# Side-chain swaps in an antibody against an acyl carrier protein

This site on the acyl carrier protein of Hymenobacter terrenus places greasy and charged groups side by side. Leucines and valines on its helices lie among aspartates, so a binder has to cover hydrocarbon while accommodating carboxylates that are costly to take out of water.

Target sequence: MTSATAFAPRSLQQQVLRIIGQRKSLRVRSLRLNLRLTQLYFDLLDVVDIILELESCFHITIPDDVPFVTLGDFVNYVATHTTPPAKR

Starting antibody Fv: VH: EVQLVESGGGLIQPGGSLRLSCSASEFTPGIRIDTWVRQAPGKGLEWVSIIFGGSMINYADSVKGRFSISRDDSRNTLYLQMNSLRAEDTAVYYCARLEIVRRDDGRLGLLYIWGQGTMVTVSS VL: QSALTQPPSASGSPGQSVTISCTGTRSDVGGSNTVSWYQQHPGKAPKLIISEDNYRPSGVPARFSGSKSGNRASLTVSGLQTEDEADYYCSSLDYFEARWVFGTGTKVTVL

This is the structural model for those sequences.
Amino acid sequence: MTSATAFAPRSLQQQVLRIIGQRKSLRVRSLRLNLRLTQLYFDLLDVVDIILELESCFHITIPDDVPFVTLGDFVNYVATHTTPPAKR
Amino acid sequence: EVQLVESGGGLIQPGGSLRLSCSASEFTPGIRIDTWVRQAPGKGLEWVSIIFGGSMINYADSVKGRFSISRDDSRNTLYLQMNSLRAEDTAVYYCARLEIVRRDDGRLGLLYIWGQGTMVTVSS
Amino acid sequence: QSALTQPPSASGSPGQSVTISCTGTRSDVGGSNTVSWYQQHPGKAPKLIISEDNYRPSGVPARFSGSKSGNRASLTVSGLQTEDEADYYCSSLDYFEARWVFGTGTKVTVL
């Protein structure tokens, strides 16, 4: 039971991890936030693919100077930079 | 298409300094990797320095502490400040830009853009 | 910092195939880094021939192909032509360490 985590952060976390895992056909269940991108054999182009999809899915802009080292770095960035939805 | 033009090469005595410039014909938004690569006469290509984004900088061990890379995005210009020059720094210096592009198979790829090079000669 | 190892020369007659090796380590060619290949004619800047190990950019003749296995990458020129006589370099870009490493270069001669 994982209800100790707030629903919005967990739902966002799962969506971010799914986007990341798709690059290497990895299941979300095998992904931990402290895993390094290098441990998963990600290269520059994988990182850019993830960034572009996150920008599209969450309607954010990710600058090119943000250091993404772990999977959690992506989750944290999205969680702290998600623009509130417009009225609707 | 981006075009790169190097300038600032020339003849200099050992211990001297030169500043190389690399002008780009247009700004490239997004992730961009700017580099300097040199080639001594009759020798192979040697990476010199790299700058990612605004702040990720690294140097080849042979130039670390003597050379400094920088760029000015408002002028679309990459720089290499070369201090304490030595005879073994004699080379053609190329700037090269690596841009992220969408390949015809839909995947991301790198486009490698090279300038024409500028000659630096370090000699008494 | 160590250059990737290439044979210093390779040769073939027109119409034959030439394969150039590029040997690195687990930390570069054998790791997550992609390998690229460049052609350089005398007095000219390098020109990209292969990117991402085996991708041939538009405008590069189909006779050029690349591959990678373990710590070794290869460039093959099939159907060798006289204009293929040039120097060839491999490289490995390590984004996380901000390093770009070139091979030692191979002079291809068309006999």

Binder residues carry HC or LC for the heavy or light chain, and unprefixed residues belong to the target. Numbering is sequential along each chain. Every structure and binding outcome here is computed, with none measured. Each candidate is built on and compared with the parent sequence, the best design up to that point.

## HC I100Y and HC R102K

Both swaps fall in CDR-H3, where HC I100 rests against L44 and V48, and HC R102 grazes D49 and L52. The candidate scores below the parent sequence and is dropped. It has no reliably modelled pose. Tyrosine may be too bulky beside the helix, but its effect cannot be separated from the lysine's.

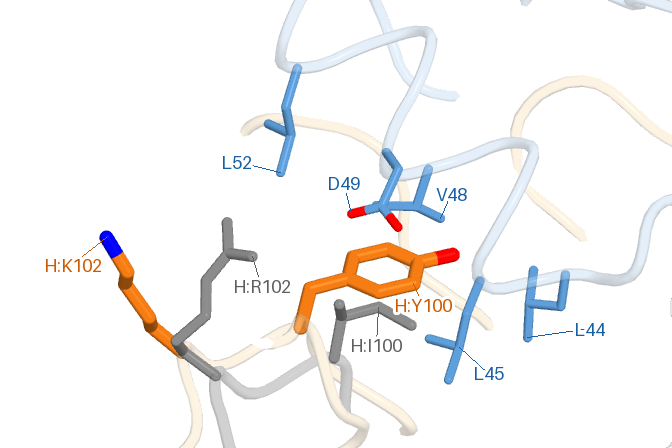
HC I100Y and HC R102K near L44, V48, D49 and L52, with old side chains gray, new ones orange and target residues blue. Dashes in these pictures mark polar contacts in a single prediction; the text counts only contacts that most of the models share.

## HC L108V

HC L108, in CDR-H3, lies across L45, V48, D49 and L52. Valine here makes a poorer predicted binder, whose placement on the target is uncertain. Though still hydrophobic, valine is shorter and branches nearer the backbone, so it probably cannot reproduce leucine's fit.

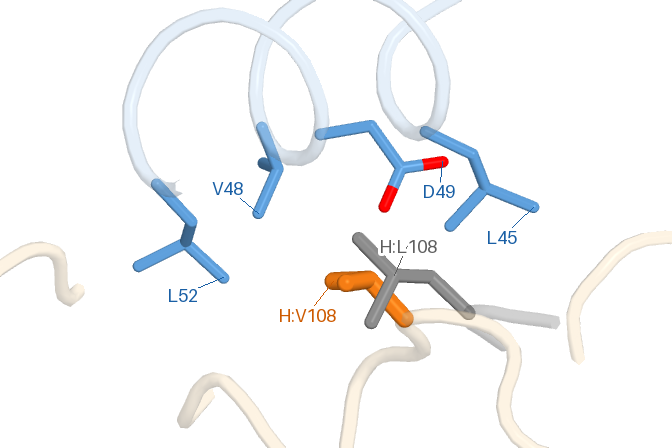
HC L108V beside L45, V48, D49 and L52.

## HC G53Y and LC Y95V

This pair adds a ring at HC G53 in CDR-H2, which just reaches D64, and removes one at LC Y95 in CDR-L3, which covers L44. The result scores below the parent sequence. Without a dependable pose, crowding in one loop and lost packing in the other are both plausible.

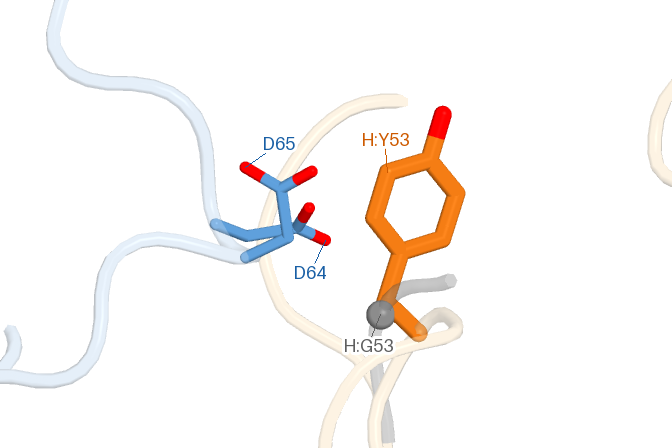
HC G53Y near D64 and D65.

## HC R32Y and LC V35F

HC R32 in CDR-H1 brushes D64, while LC V35 in CDR-L1 has no consistent target contact. With aromatics at both positions, the candidate scores about level with the parent sequence and is not kept. Neither ring steadily engages the target. LC N33 gains packing and hydrogen bonds with D43 while LC S32 loses its packing against Y41, changes that may offset each other.

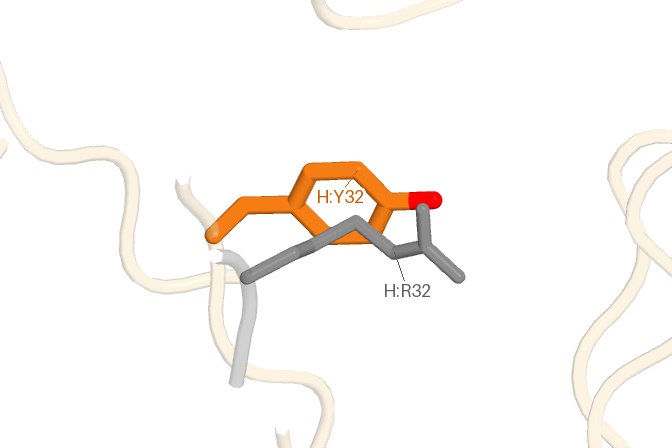
HC R32Y, with no target residue near enough to draw.

## HC G54Y and HC L108P

Tyrosine replaces HC G54, at the fringe of D65 in CDR-H2, and proline replaces the leucine spanning L45, V48, D49 and L52. This is a far poorer predicted binder, with no trustworthy pose. Proline removes leucine's reach and constrains the backbone, a likely cost, although the tyrosine may contribute.

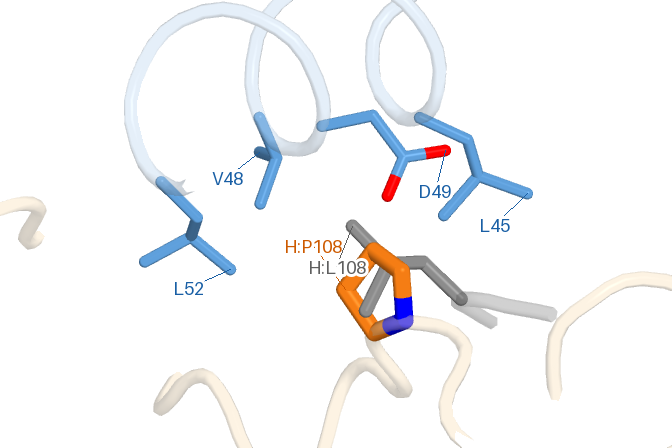
HC L108P beside L45, V48, D49 and L52.

## HC L108G and LC F96A

These swaps trim two hydrophobic side chains: HC L108 on the helix, and LC F96 of CDR-L3, which meets L37, T38 and V47. The candidate scores below the parent sequence, which remains the starting design.

The pose shifts. HC G108 makes a backbone hydrogen bond to D49, and LC A96 has no lasting contact. HC I100 and HC R102 engage L52, but HC L110 leaves L45, LC S32 stops packing against Y41, and HC R107 approaches the like-charged R23. The new contacts apparently do not repay the lost packing.

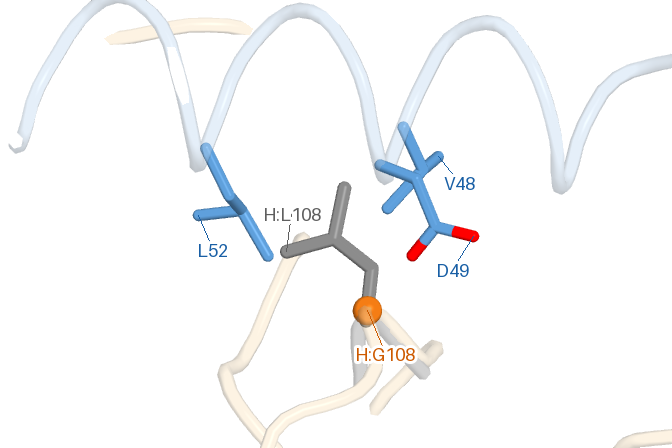
HC L108G near V48, D49 and L52, with the old binder laid onto the new pose.

## HC F52Q and HC G54K

In CDR-H2, HC F52 has no regular target partner and HC G54 only skims D65. The double swap scores above the parent sequence, and both changes carry forward.

HC Q52 hydrogen-bonds to the D64 backbone, which phenylalanine's side chain cannot do, and HC M56 settles against D65. HC K54 still only skims D65, though its positive charge may suit this acidic loop. This candidate alone cannot divide the credit.

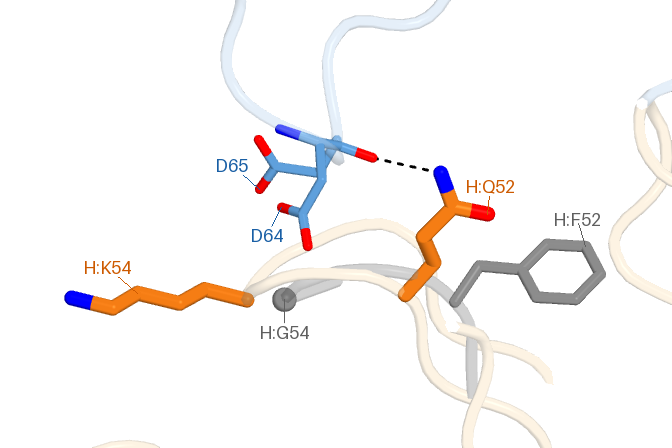
HC F52Q and HC G54K beside D64 and D65.

## LC F96L

Leucine replaces the ring that contacts L37, T38 and V47. The candidate is a poorer predicted binder, so phenylalanine stays. LC L96 retains only L37, suggesting that the ring's breadth is needed to span this patch.

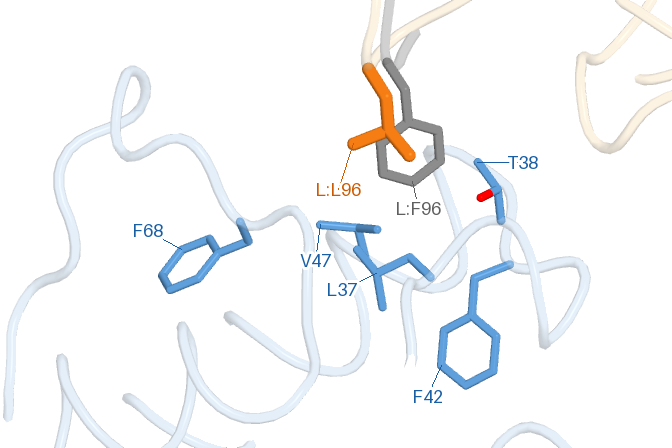
LC F96L among L37, T38, F42, V47 and F68.

## HC S55T

This swap adds a methyl group to HC S55, a CDR-H2 residue in marginal contact with D65. Predicted binding is essentially unchanged, and serine is retained. Threonine's contact is just as marginal, so the methyl seems to find little to do.

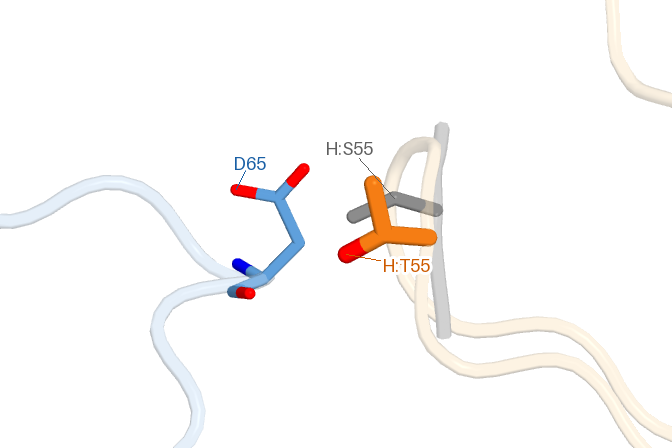
HC S55T next to D65.

## LC S32N

LC S32, in CDR-L1, leans on Y41 and hydrogen-bonds to the F42 backbone. The asparagine candidate scores about the same as the parent sequence and is set aside. It keeps the Y41 contact without the hydrogen bond, which suggests that the bond contributes little.

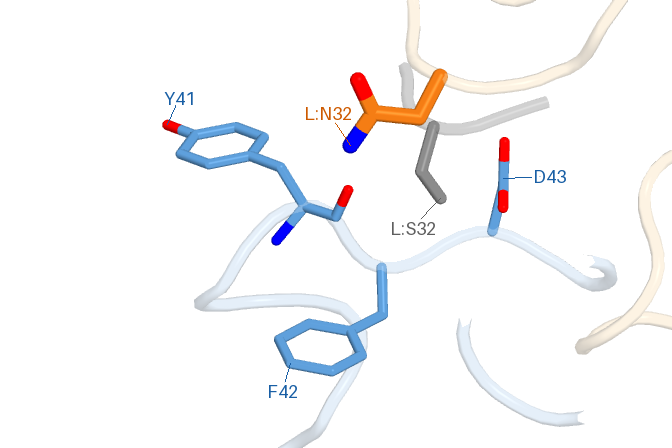
LC S32N near Y41, F42 and D43.

## LC S32R

The same serine, against Y41 and the F42 backbone, now becomes a long, positive arginine. The candidate scores roughly even with the parent sequence, which stands. LC R32 lies against T38 and Y41 but lacks the backbone bond. This position appears to tolerate polar side chains of quite different sizes.

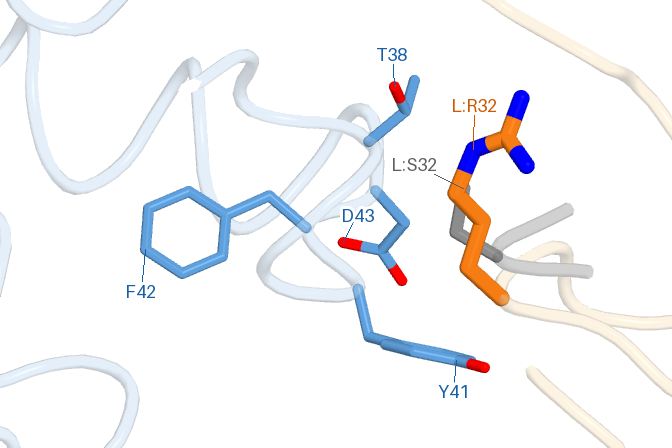
LC S32R near T38, Y41, F42 and D43.

## LC Y95E

In the current parent sequence, LC Y95 covers both L44 and V47. With glutamate in its place, the candidate scores far below the parent sequence. LC E95 reaches L44 but loses V47. Holding a carboxylate against hydrocarbon, on an already acidic surface, probably compounds the loss of the ring.

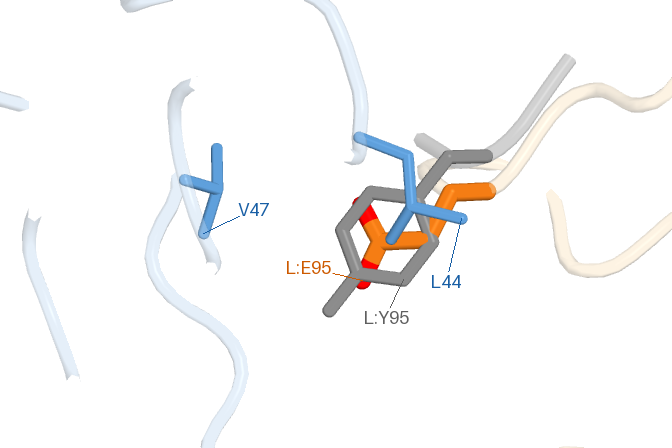
LC Y95E beside L44 and V47.

## HC Q52M

Methionine, similar in length but nonpolar, replaces the glutamine bonded to the D64 backbone. A poorer predicted binder results. HC M52 finds no stable contact, and HC K54 takes over from HC M56 against D65. Since only the glutamine changes, the comparison supports a contribution from its hydrogen-bonding amide.

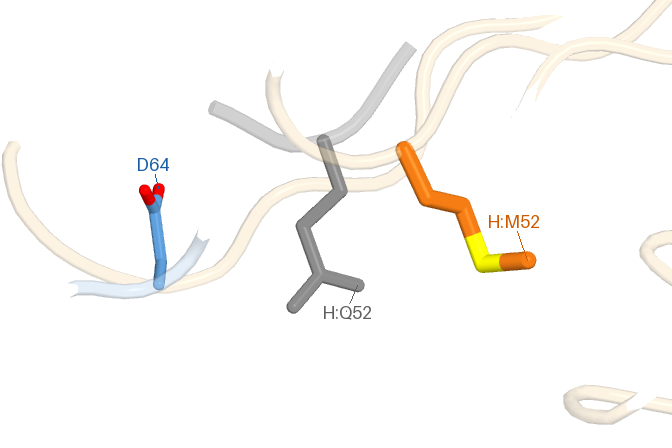
HC Q52M next to D64.

## LC A98L

LC A98 sits in CDR-L3 without any persistent target contact. Enlarging it to leucine gives a better predicted binder, which becomes the parent sequence. The leucine makes no persistent contact either, although HC M56 gains packing against P67. An indirect adjustment of the loops is possible, but the contacts do not show how the swap helps.

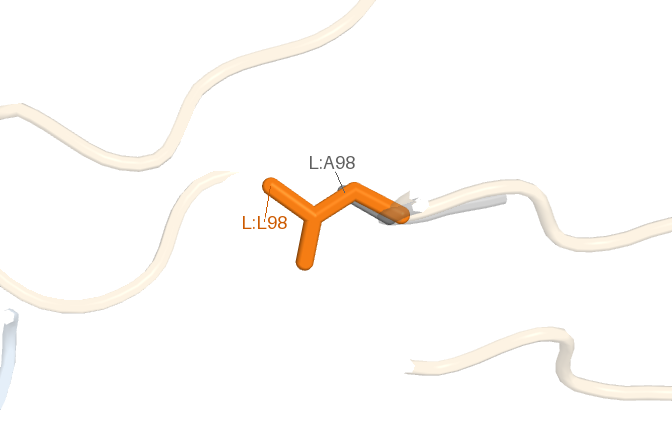
LC A98L, with no target residue within drawing range.

## HC I31D

HC I31, in CDR-H1, rests against D64. The aspartate candidate scores far below the parent sequence and is discarded. HC D31 still touches D64, bringing two negative charges together, and HC M56 loses P67. Repulsion is the likely main cause.

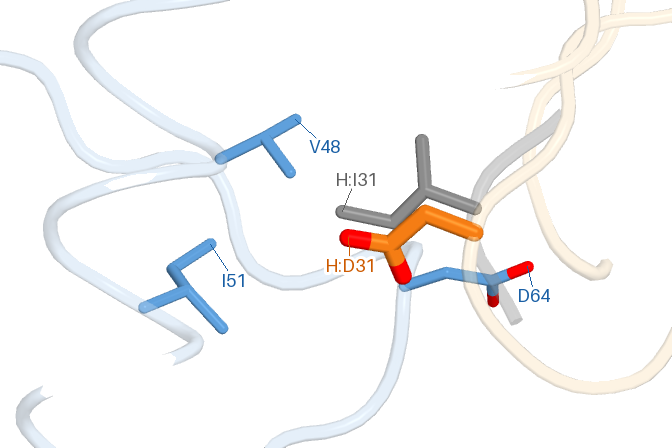
HC I31D near V48, I51 and D64.

## LC T34L

LC T34, in CDR-L1, makes only glancing contact with D43. With leucine there, the candidate scores above the parent sequence and replaces it. LC L34 fits against D43, and HC L108 recovers packing against L45. The longer side chain probably fills space beside the aspartate without adding a competing charge.

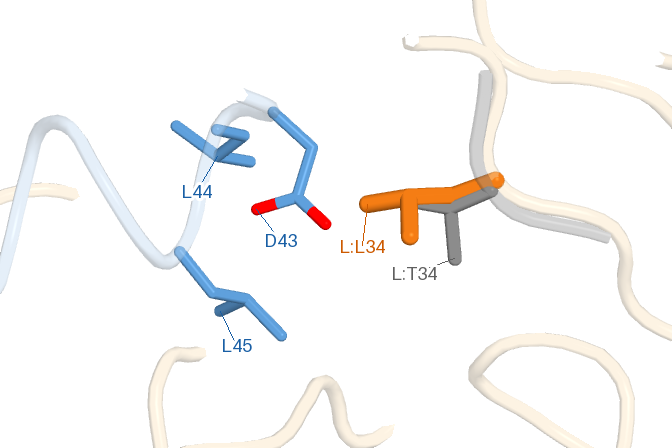
LC T34L beside D43, L44 and L45.

## HC F52Q, HC G54K, LC T34L and LC A98L together

The best design overall carries these four swaps. It is a far better predicted binder than the starting design, and its interface is modelled with confidence.

Final sequence: VH: EVQLVESGGGLIQPGGSLRLSCSASEFTPGIRIDTWVRQAPGKGLEWVSIIQGKSMINYADSVKGRFSISRDDSRNTLYLQMNSLRAEDTAVYYCARLEIVRRDDGRLGLLYIWGQGTMVTVSS VL: QSALTQPPSASGSPGQSVTISCTGTRSDVGGSNLVSWYQQHPGKAPKLIISEDNYRPSGVPARFSGSKSGNRASLTVSGLQTEDEADYYCSSLDYFELRWVFGTGTKVTVL

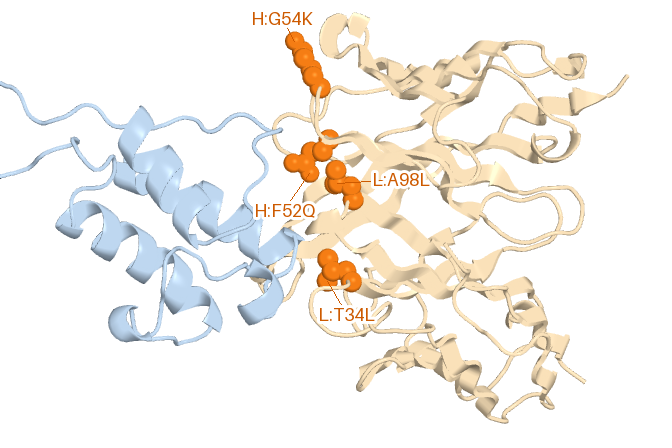
The whole final complex, with the target pale blue, the binder pale orange and side chains that differ from the start as orange spheres.

## What this target wants from a binder

The predictions favor a hydrophobic core over the helical face. HC I31, HC I100, HC L108 and HC L110 together cover L44, L45 and V48, while LC Y95 meets L44 and LC F96 spans L37, T38, F42, D43 and V47. Single swaps support keeping leucine at HC 108 and both light-chain rings. Shape seems to matter, since smaller hydrophobic residues at HC 108 and LC 96 lower predicted binding.

At the acidic loop, the models favor hydrogen-bond donors, most clearly HC Q52 facing the D64 backbone. In the final model, HC S55 and the HC K54 backbone bond to D65, framework residue HC R71 forms a salt bridge with D64, and HC M56 lies against D65 and P67. The value of the lysine's charge is never isolated.

Around the core, leucine is favored at LC 34 and LC 98, while LC 32 accepts serine, asparagine or arginine. The predictions argue against trimming the core side chains, and strongly against placing a carboxylate at HC 31, beside D64, or at LC 95, over L44.